# Substitutions in a minibinder against a MarR-type protein

The target is an HTH marR-type domain-containing protein from Couchioplanes caeruleus, or possibly one domain of it.

Target sequence: MEAPLTRVLRERGLTPNAWWVLTELSDAGIGTVLPLGRWARRGGLPASSVTVAADLLSRRELVRCRRDSDNRRVVLAEITDAGRQLVAQVRDDLDAATADVHALFTAEERRELAALLARVVSSDADTV

The binder is a helical miniprotein of 65 residues.

Starting sequence: MSEKFKKKLKDLQAALMRSYQKAQREYDKLKKKKSKKSKKERKEIEKIKDLIMSLVLIVHFLLYA

The site is mostly helical. The binder's first helix lies against target Pro16, Asn17 and Trp20, the target stretch from Arg42 into the Gly43–Leu45 loop, and a target helix bearing Ala114, Ala118 and Val121. Its second helix meets target Leu5, Asp27, Arg91 and Leu94, among others.

All structures and binding effects here are computed, and only experiments could confirm them. Each variant is built from the best design so far, called the reference, and compared with it. Target residues are identified as such, and all others belong to the binder.

## Glutamine in place of both Lys8 and Phe61

With the two glutamines, predicted binding is stronger, and this variant becomes the reference. Gln8 rests against target Ala118, which lysine only grazes. Phe61 lies against target His102, whereas Gln61 hydrogen-bonds to target Asp95, and neighbouring His60 gains a hydrogen bond to target Arg91. An amide may suit this charged patch better than a ring, although either substitution could supply the gain.

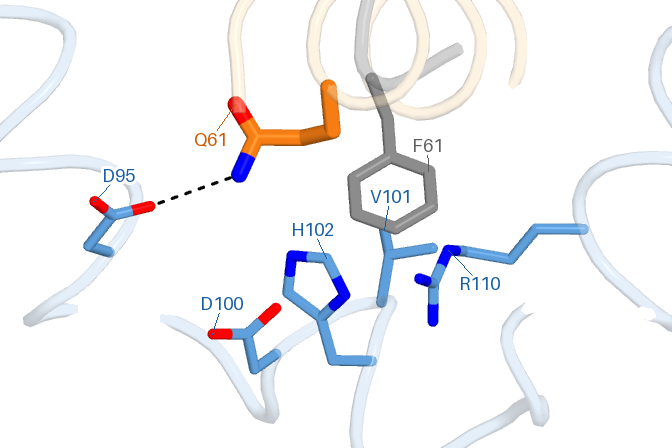
Glutamine (orange) in place of Phe61 (gray), with target residues including Asp95 and His102 in blue. Dashes in these pictures mark polar contacts in a single prediction; the text follows the consensus of the predictions, so the two can differ.

## Tryptophan in place of Phe5, alanine in place of Leu9

This pair is predicted to diminish binding. In the reference, Phe5 covers target Ala114 and Ala115, and Leu9 also meets target Ala114. The bulkier Trp5 shifts to target Ala118, while Ala9 merely brushes target Val121. Both substitutions withdraw nonpolar contact from the same small patch, a plausible cause of the decline.

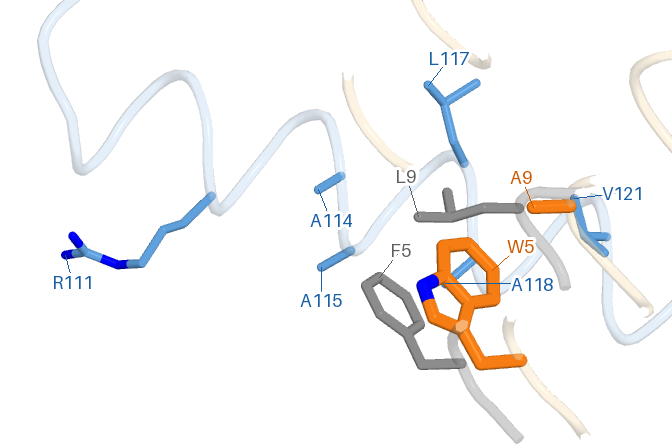
Tryptophan in place of Phe5 and alanine in place of Leu9, with target Ala114, Ala115, Ala118 and Val121.

## Methionine in place of Phe5, asparagine in place of Leu62

The variant comes out behind in the prediction. Met5 keeps contact with target Ala115 but leaves target Ala114. Asn62 stays beside that alanine and trades target Arg110 for target Arg111. Removing a ring and making a leucine position polar may both erode the hydrophobic cover of this target helix.

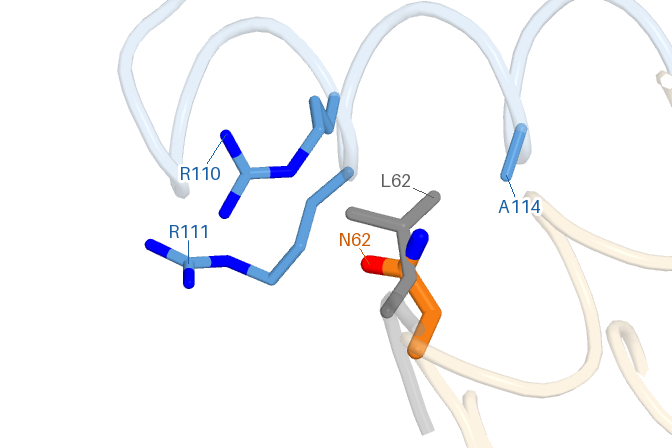
Asparagine in place of Leu62, beside target Arg110, Arg111 and Ala114.

## Phenylalanine in place of Arg18, methionine in place of Leu62

Predicted binding is much weaker with these substitutions. Phe18 preserves the main-chain hydrogen bond with target Gly43 but lacks arginine's bond to the backbone of target Arg42. Met62 retains leucine's partners and adds target Arg111. A nonpolar ring may be poorly suited to the loop's polar backbone, but these modest contact changes do not clearly explain so large a drop.

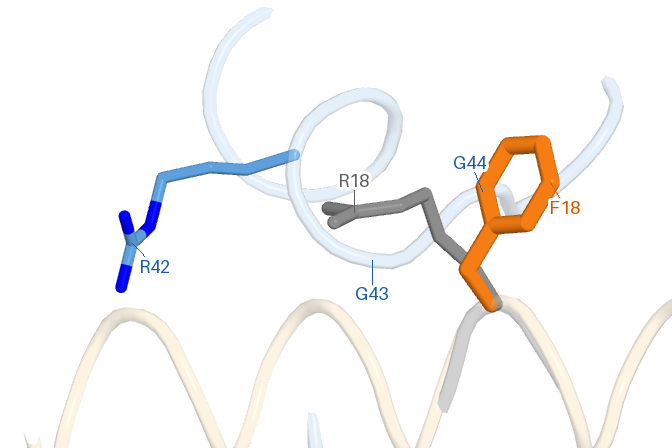
Phenylalanine in place of Arg18, with target Arg42, Gly43 and Gly44.

## Alanine in place of Asp50

Alanine here leaves predicted binding about the same, so the reference stands. Both side chains only skim the target's N-terminus, around its Met1 and Ala3. The carboxylate has no firm partner there, which may be why it is dispensable.

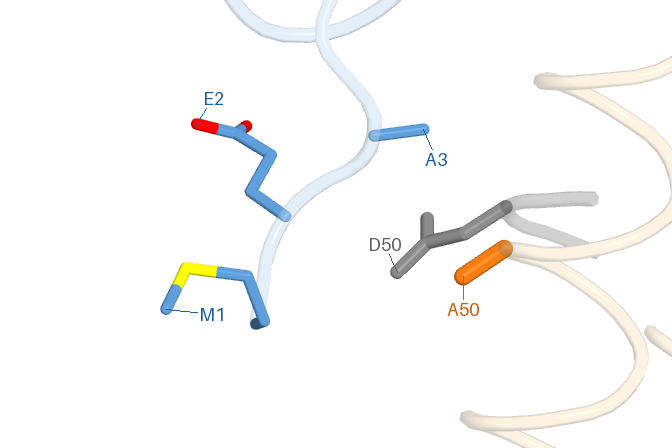
Alanine in place of Asp50, near target Met1, Glu2 and Ala3.

## Isoleucine in place of Leu57

This single substitution is predicted to diminish binding sharply. Ile57 still meets target Leu5 and Leu94, and even adds target Thr98. Nearby, however, Met53 loses target Pro16 and Leu62 loses target Arg110. Isoleucine branches closer to the backbone than leucine, which may change how the second helix sits. Equal size and similar hydrophobicity do not make two residues interchangeable.

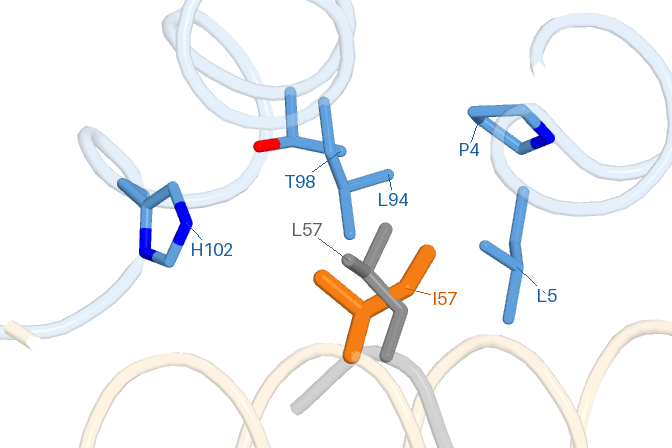
Isoleucine in place of Leu57, among target Leu5, Leu94 and Thr98.

## Glutamate in place of Gln8

The prediction is essentially unchanged with glutamate, and Gln8 stays. Glutamine's contact with target Ala118 gives way to a glancing approach to target Ala118 and Ser122. That contact seems to count for little, suggesting, without proving, that Gln61 supplies most of the earlier gain.

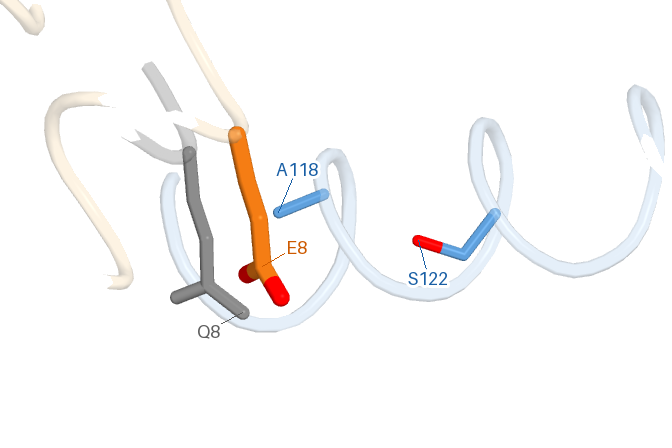
Glutamate in place of Gln8, near target Ala118 and Ser122.

## Leucine in place of both Met53 and Val56

The double leucine variant falls far behind in the prediction. Met53 and Val56 both lie against target Leu5. Leu53 keeps only target Pro16, and Leu56 hardly reaches target Leu5. Elsewhere, binder Leu9 loses target Ala114 and Leu62 loses target Arg110. Since both substituted positions remain hydrophobic, a poorer fit of shapes is the likely cause, though it cannot be assigned to either one.

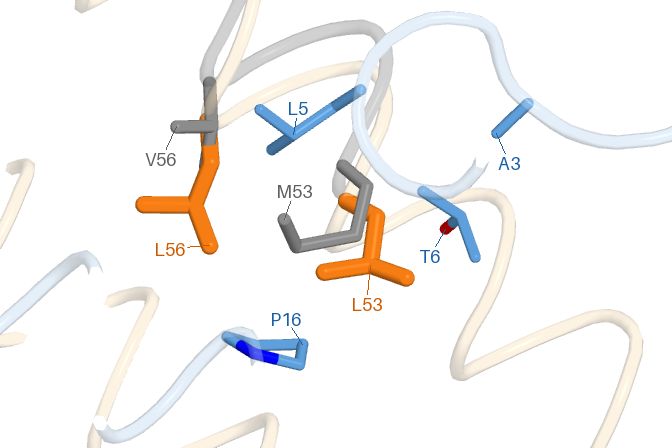
Leucine in place of Met53 and Val56, with target Ala3, Leu5, Thr6 and Pro16.

## Phenylalanine in place of Met53

Phenylalanine is predicted to boost binding, and it joins Gln8 and Gln61 in the new reference. The ring gives up target Leu5, keeps target Pro16 and reaches target Leu9 and Trp19. A broad aromatic face appears to fit this hydrophobic cluster better than flexible methionine.

The surroundings adjust too: Leu57 gains target Leu9, Gln13 gains target Trp20, and Met17 gains target Leu45. The predicted benefit comes despite losses that include Val56's contact with target Leu5 and Asp11's salt bridge to target Arg42.

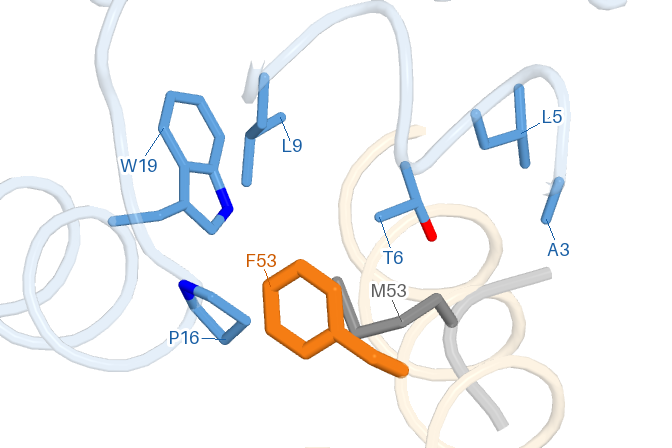
Phenylalanine in place of Met53, among target Leu5, Leu9, Pro16 and Trp19.

## Asparagine in place of Gln21, alanine in place of Ser38

Together these give weaker predicted binding. Gln21 hydrogen-bonds to target Asn17 and lies along target Gly44 and Leu45. The shorter Asn21 keeps that bond and adds one to the backbone of target Gly43, but both it and Met17 lose target Leu45. Position 38 has no lasting target contact with either side chain, making position 21 the likelier cause.

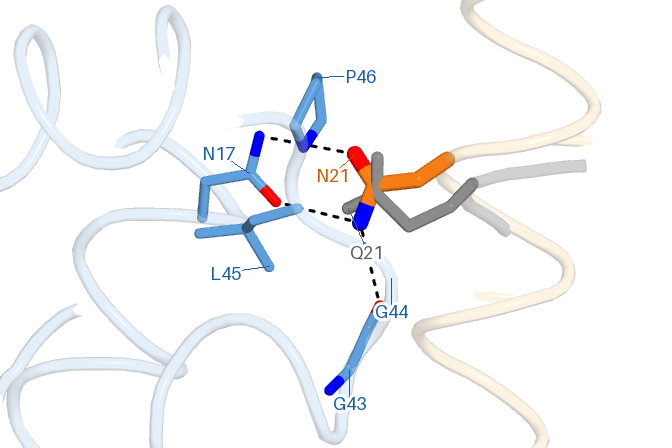
Asparagine in place of Gln21, with target Asn17, Gly43, Gly44 and Leu45.

## Glutamate in place of Asp11

This variant comes out level in the prediction and is not kept. In the current reference, Asp11 only grazes target Arg42, and Glu11 has a similarly faint contact with target Val121. Lengthening the acidic side chain does not restore the salt bridge.

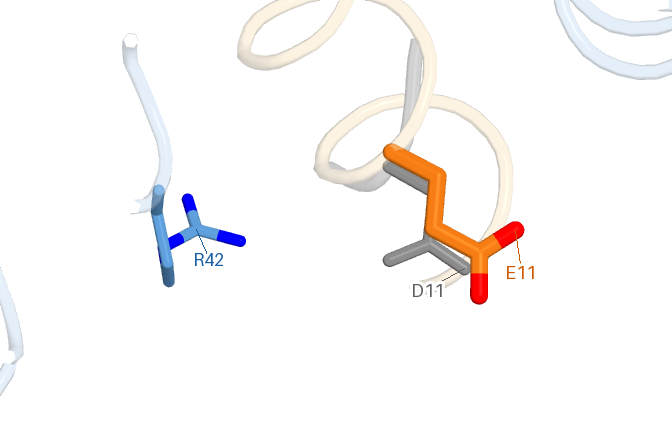
Glutamate in place of Asp11, with target Arg42.

## Isoleucine in place of Leu51

Predicted binding holds steady, and Leu51 remains. Neither side chain makes sustained contact with the target. The same exchange is very costly at position 57, so branching seems to matter where the side chain must fit against a partner.

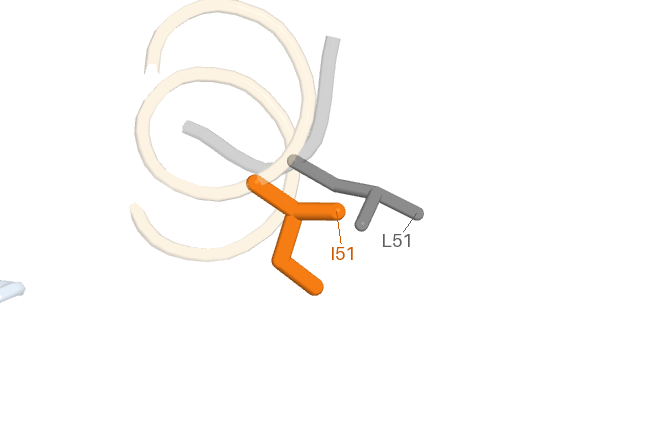
Isoleucine in place of Leu51, with no target residue close enough to show.

## Lysine in place of Glu46, arginine in place of Tyr64

The two basic residues are predicted to diminish binding. Position 46 stays clear of the target. Tyr64 hydrogen-bonds to target Asp27, whereas Arg64 forms salt bridges with target Asp92 and Asp95 and bonds to the backbone of target Arg91. Meanwhile, His60 leaves target Arg91 and hydrogen-bonds to target Trp19. The new charge pairs apparently fail to repay what is lost, perhaps because charged groups must shed water to pair.

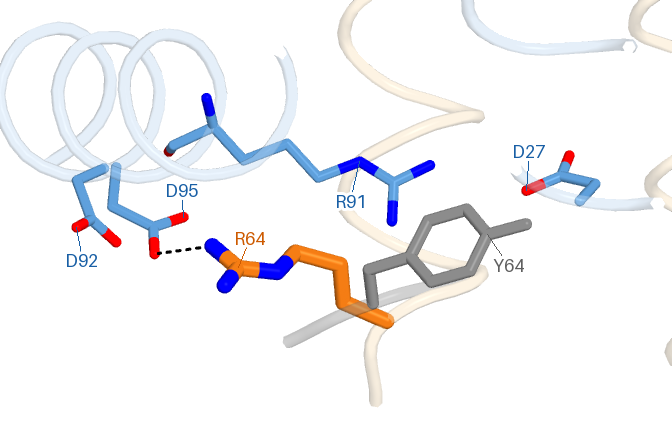
Arginine in place of Tyr64, with target Asp27, Arg91, Asp92 and Asp95.

## Glutamate in place of Lys33, isoleucine in place of Leu51

This pair makes no appreciable difference to predicted binding, and the reference stays. Neither position engages the target before or after substitution, which probably explains why even a charge reversal is tolerated. Leu12 loses target Ala118 without evident cost.

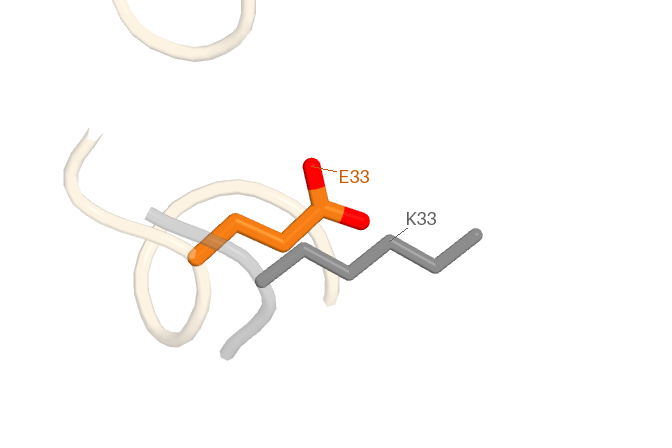
Glutamate in place of Lys33, with no target residue near enough to draw.

## Valine in place of Ala14, aspartate in place of Tyr64

With Val14 and Asp64, the design comes out behind in the prediction. Ala14 fits against target Trp20 and Arg42, while the larger valine retains only the tryptophan. Asp64 forms a salt bridge with target Arg91 but loses tyrosine's hydrogen bond to target Asp27, and His60 loses target Trp19. Added bulk at position 14, removal of the tyrosine, or both could be responsible.

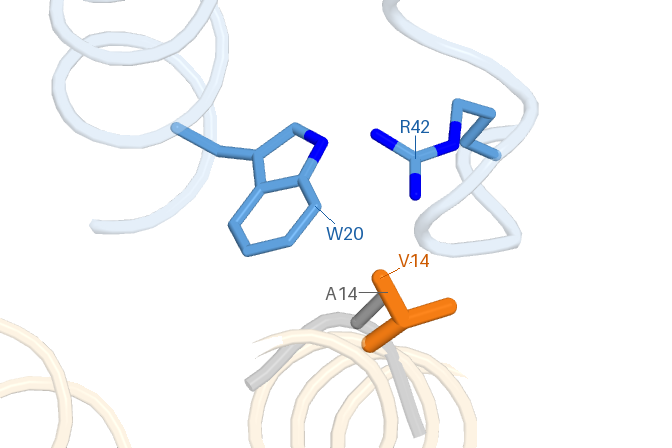
Valine in place of Ala14, beside target Trp20 and Arg42.

## Glutamate in place of Leu9, methionine in place of Gln61

Predicted binding is far weaker for this variant. Binder Leu9 contacts target Ala114, but Glu9 finds no stable partner. Met61 lies against target Arg91, Leu94 and Asp95, yet lacks glutamine's hydrogen bonds to target Asp95 and the backbone of target Arg91. Each substitution looks like a chemical mismatch: a charge beside a nonpolar patch, and a nonpolar chain beside polar groups.

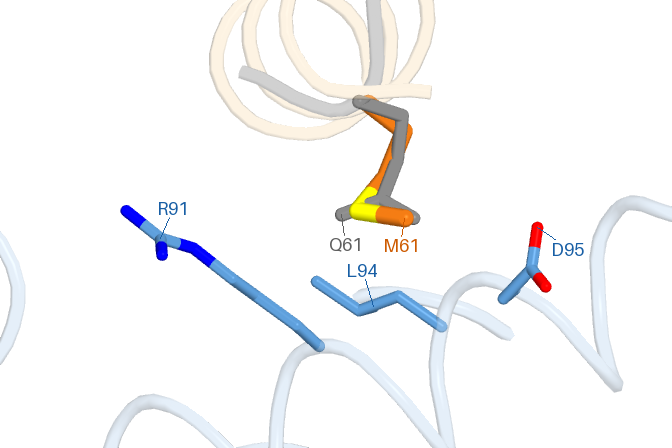
Methionine in place of Gln61, with target Arg91, Leu94 and Asp95.

## Asparagine in place of Gln21

On its own, Asn21 is also predicted to diminish binding, so the earlier decline does not require Ala38. Again it gains a hydrogen bond to the backbone of target Gly43, while it and Met17 lose target Leu45 and Gln13 loses target Trp20. Glutamine's extra methylene group seems to support packing worth more than the added bond.

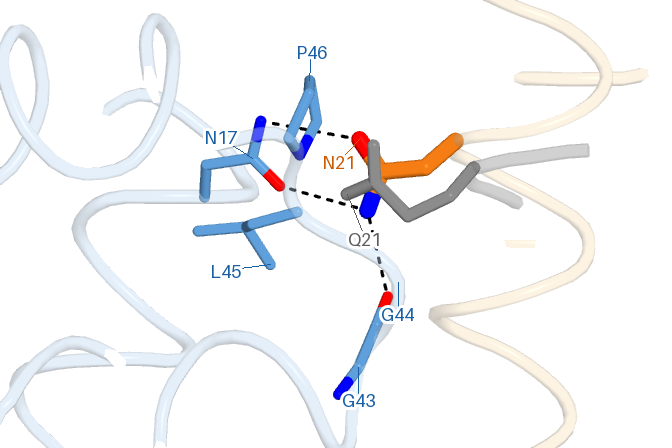
Asparagine in place of Gln21, near target Asn17 and the target's Gly43–Pro46 loop.

## Lysine in place of Arg18

Lysine roughly ties with arginine in the prediction and is not carried forward. It keeps the packing and main-chain hydrogen bond with target Gly43 but loses the bond to the backbone of target Arg42. That bond therefore seems dispensable, and its loss alone is unlikely to explain the large drop with Phe18 and Met62.

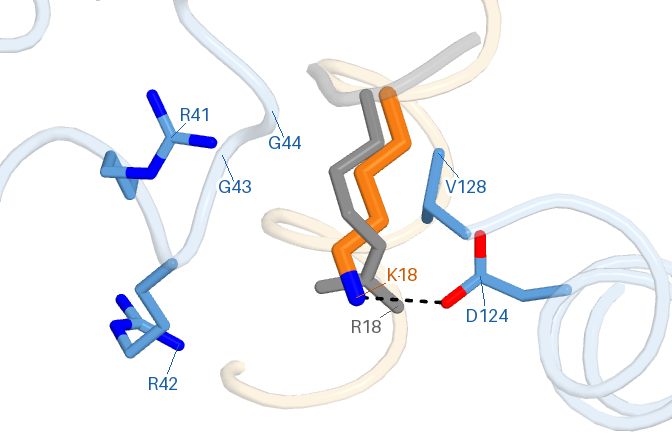
Lysine in place of Arg18, with target residues including Arg42, Gly43 and Gly44.

## Isoleucine in place of Leu12, glutamate in place of Gln21

This combination comes out far behind in the prediction. Ile12 keeps target Leu117 and Ala118 but loses target Val121, and binder Leu9 loses target Ala114. Glu21 still bonds to target Asn17, adds a hydrogen bond to target Ser49, and trades target Gly44 for target Pro46. Altered branching against the helix or a new charge against the loop could account for the loss, and the pair does not separate them.

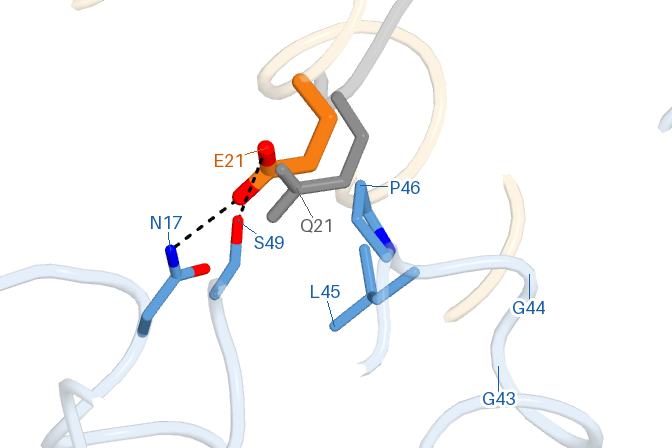
Glutamate in place of Gln21, with target Asn17, Gly44, Leu45, Pro46 and Ser49.

## The resulting design

The best design carries glutamine in place of Lys8 and Phe61, and phenylalanine in place of Met53. Its predicted binding is much stronger than that of the starting design, and its interface is modelled with confidence.

Final sequence: MSEKFKKQLKDLQAALMRSYQKAQREYDKLKKKKSKKSKKERKEIEKIKDLIFSLVLIVHQLLYA

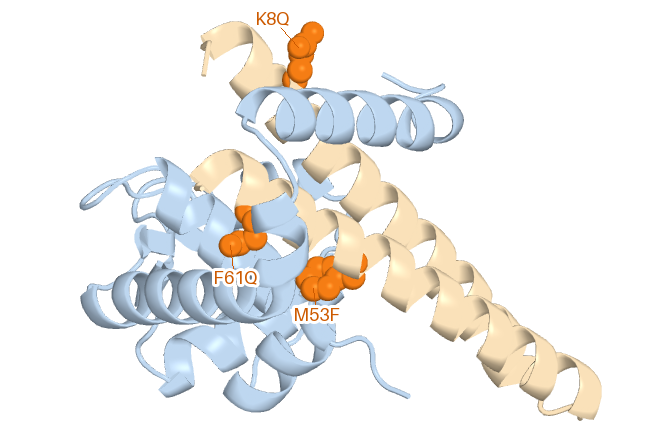
The whole final complex, with the target pale blue, the binder pale orange and side chains that differ from the start as orange spheres.

## What this target wants from a binder

On the binder's second helix, the predictions favor hydrophobic side chains of particular shapes: aromatic Phe53 against target Leu9, Pro16 and Trp19, and Leu57 against target Leu5 and Leu94. Single substitutions support both choices. Further along, they favor hydrogen-bonding residues, with His60, Gln61 and Tyr64 facing target Asp27, Arg91 and Asp95, although this rests on contacts and paired substitutions.

On the first helix, the clearest preference is for Gln21, long enough to bond to target Asn17 while reaching target Leu45. Paired variants also point toward keeping nonpolar Phe5, Leu9 and Leu12, together with Leu62 of the second helix, against the target helix bearing Ala114. They likewise suggest keeping position 14 small, while either arginine or lysine serves at position 18.

The predictions argue against isoleucine at 57, a shorter amide at 21, leucines at both 53 and 56, and polar replacements within the nonpolar patches. Extra hydrogen bonds or salt bridges bring no predicted benefit in the variants where Gln21 or Tyr64 is given up for them. The substitutions tried at peripheral positions 11, 33, 50 and 51 make little difference.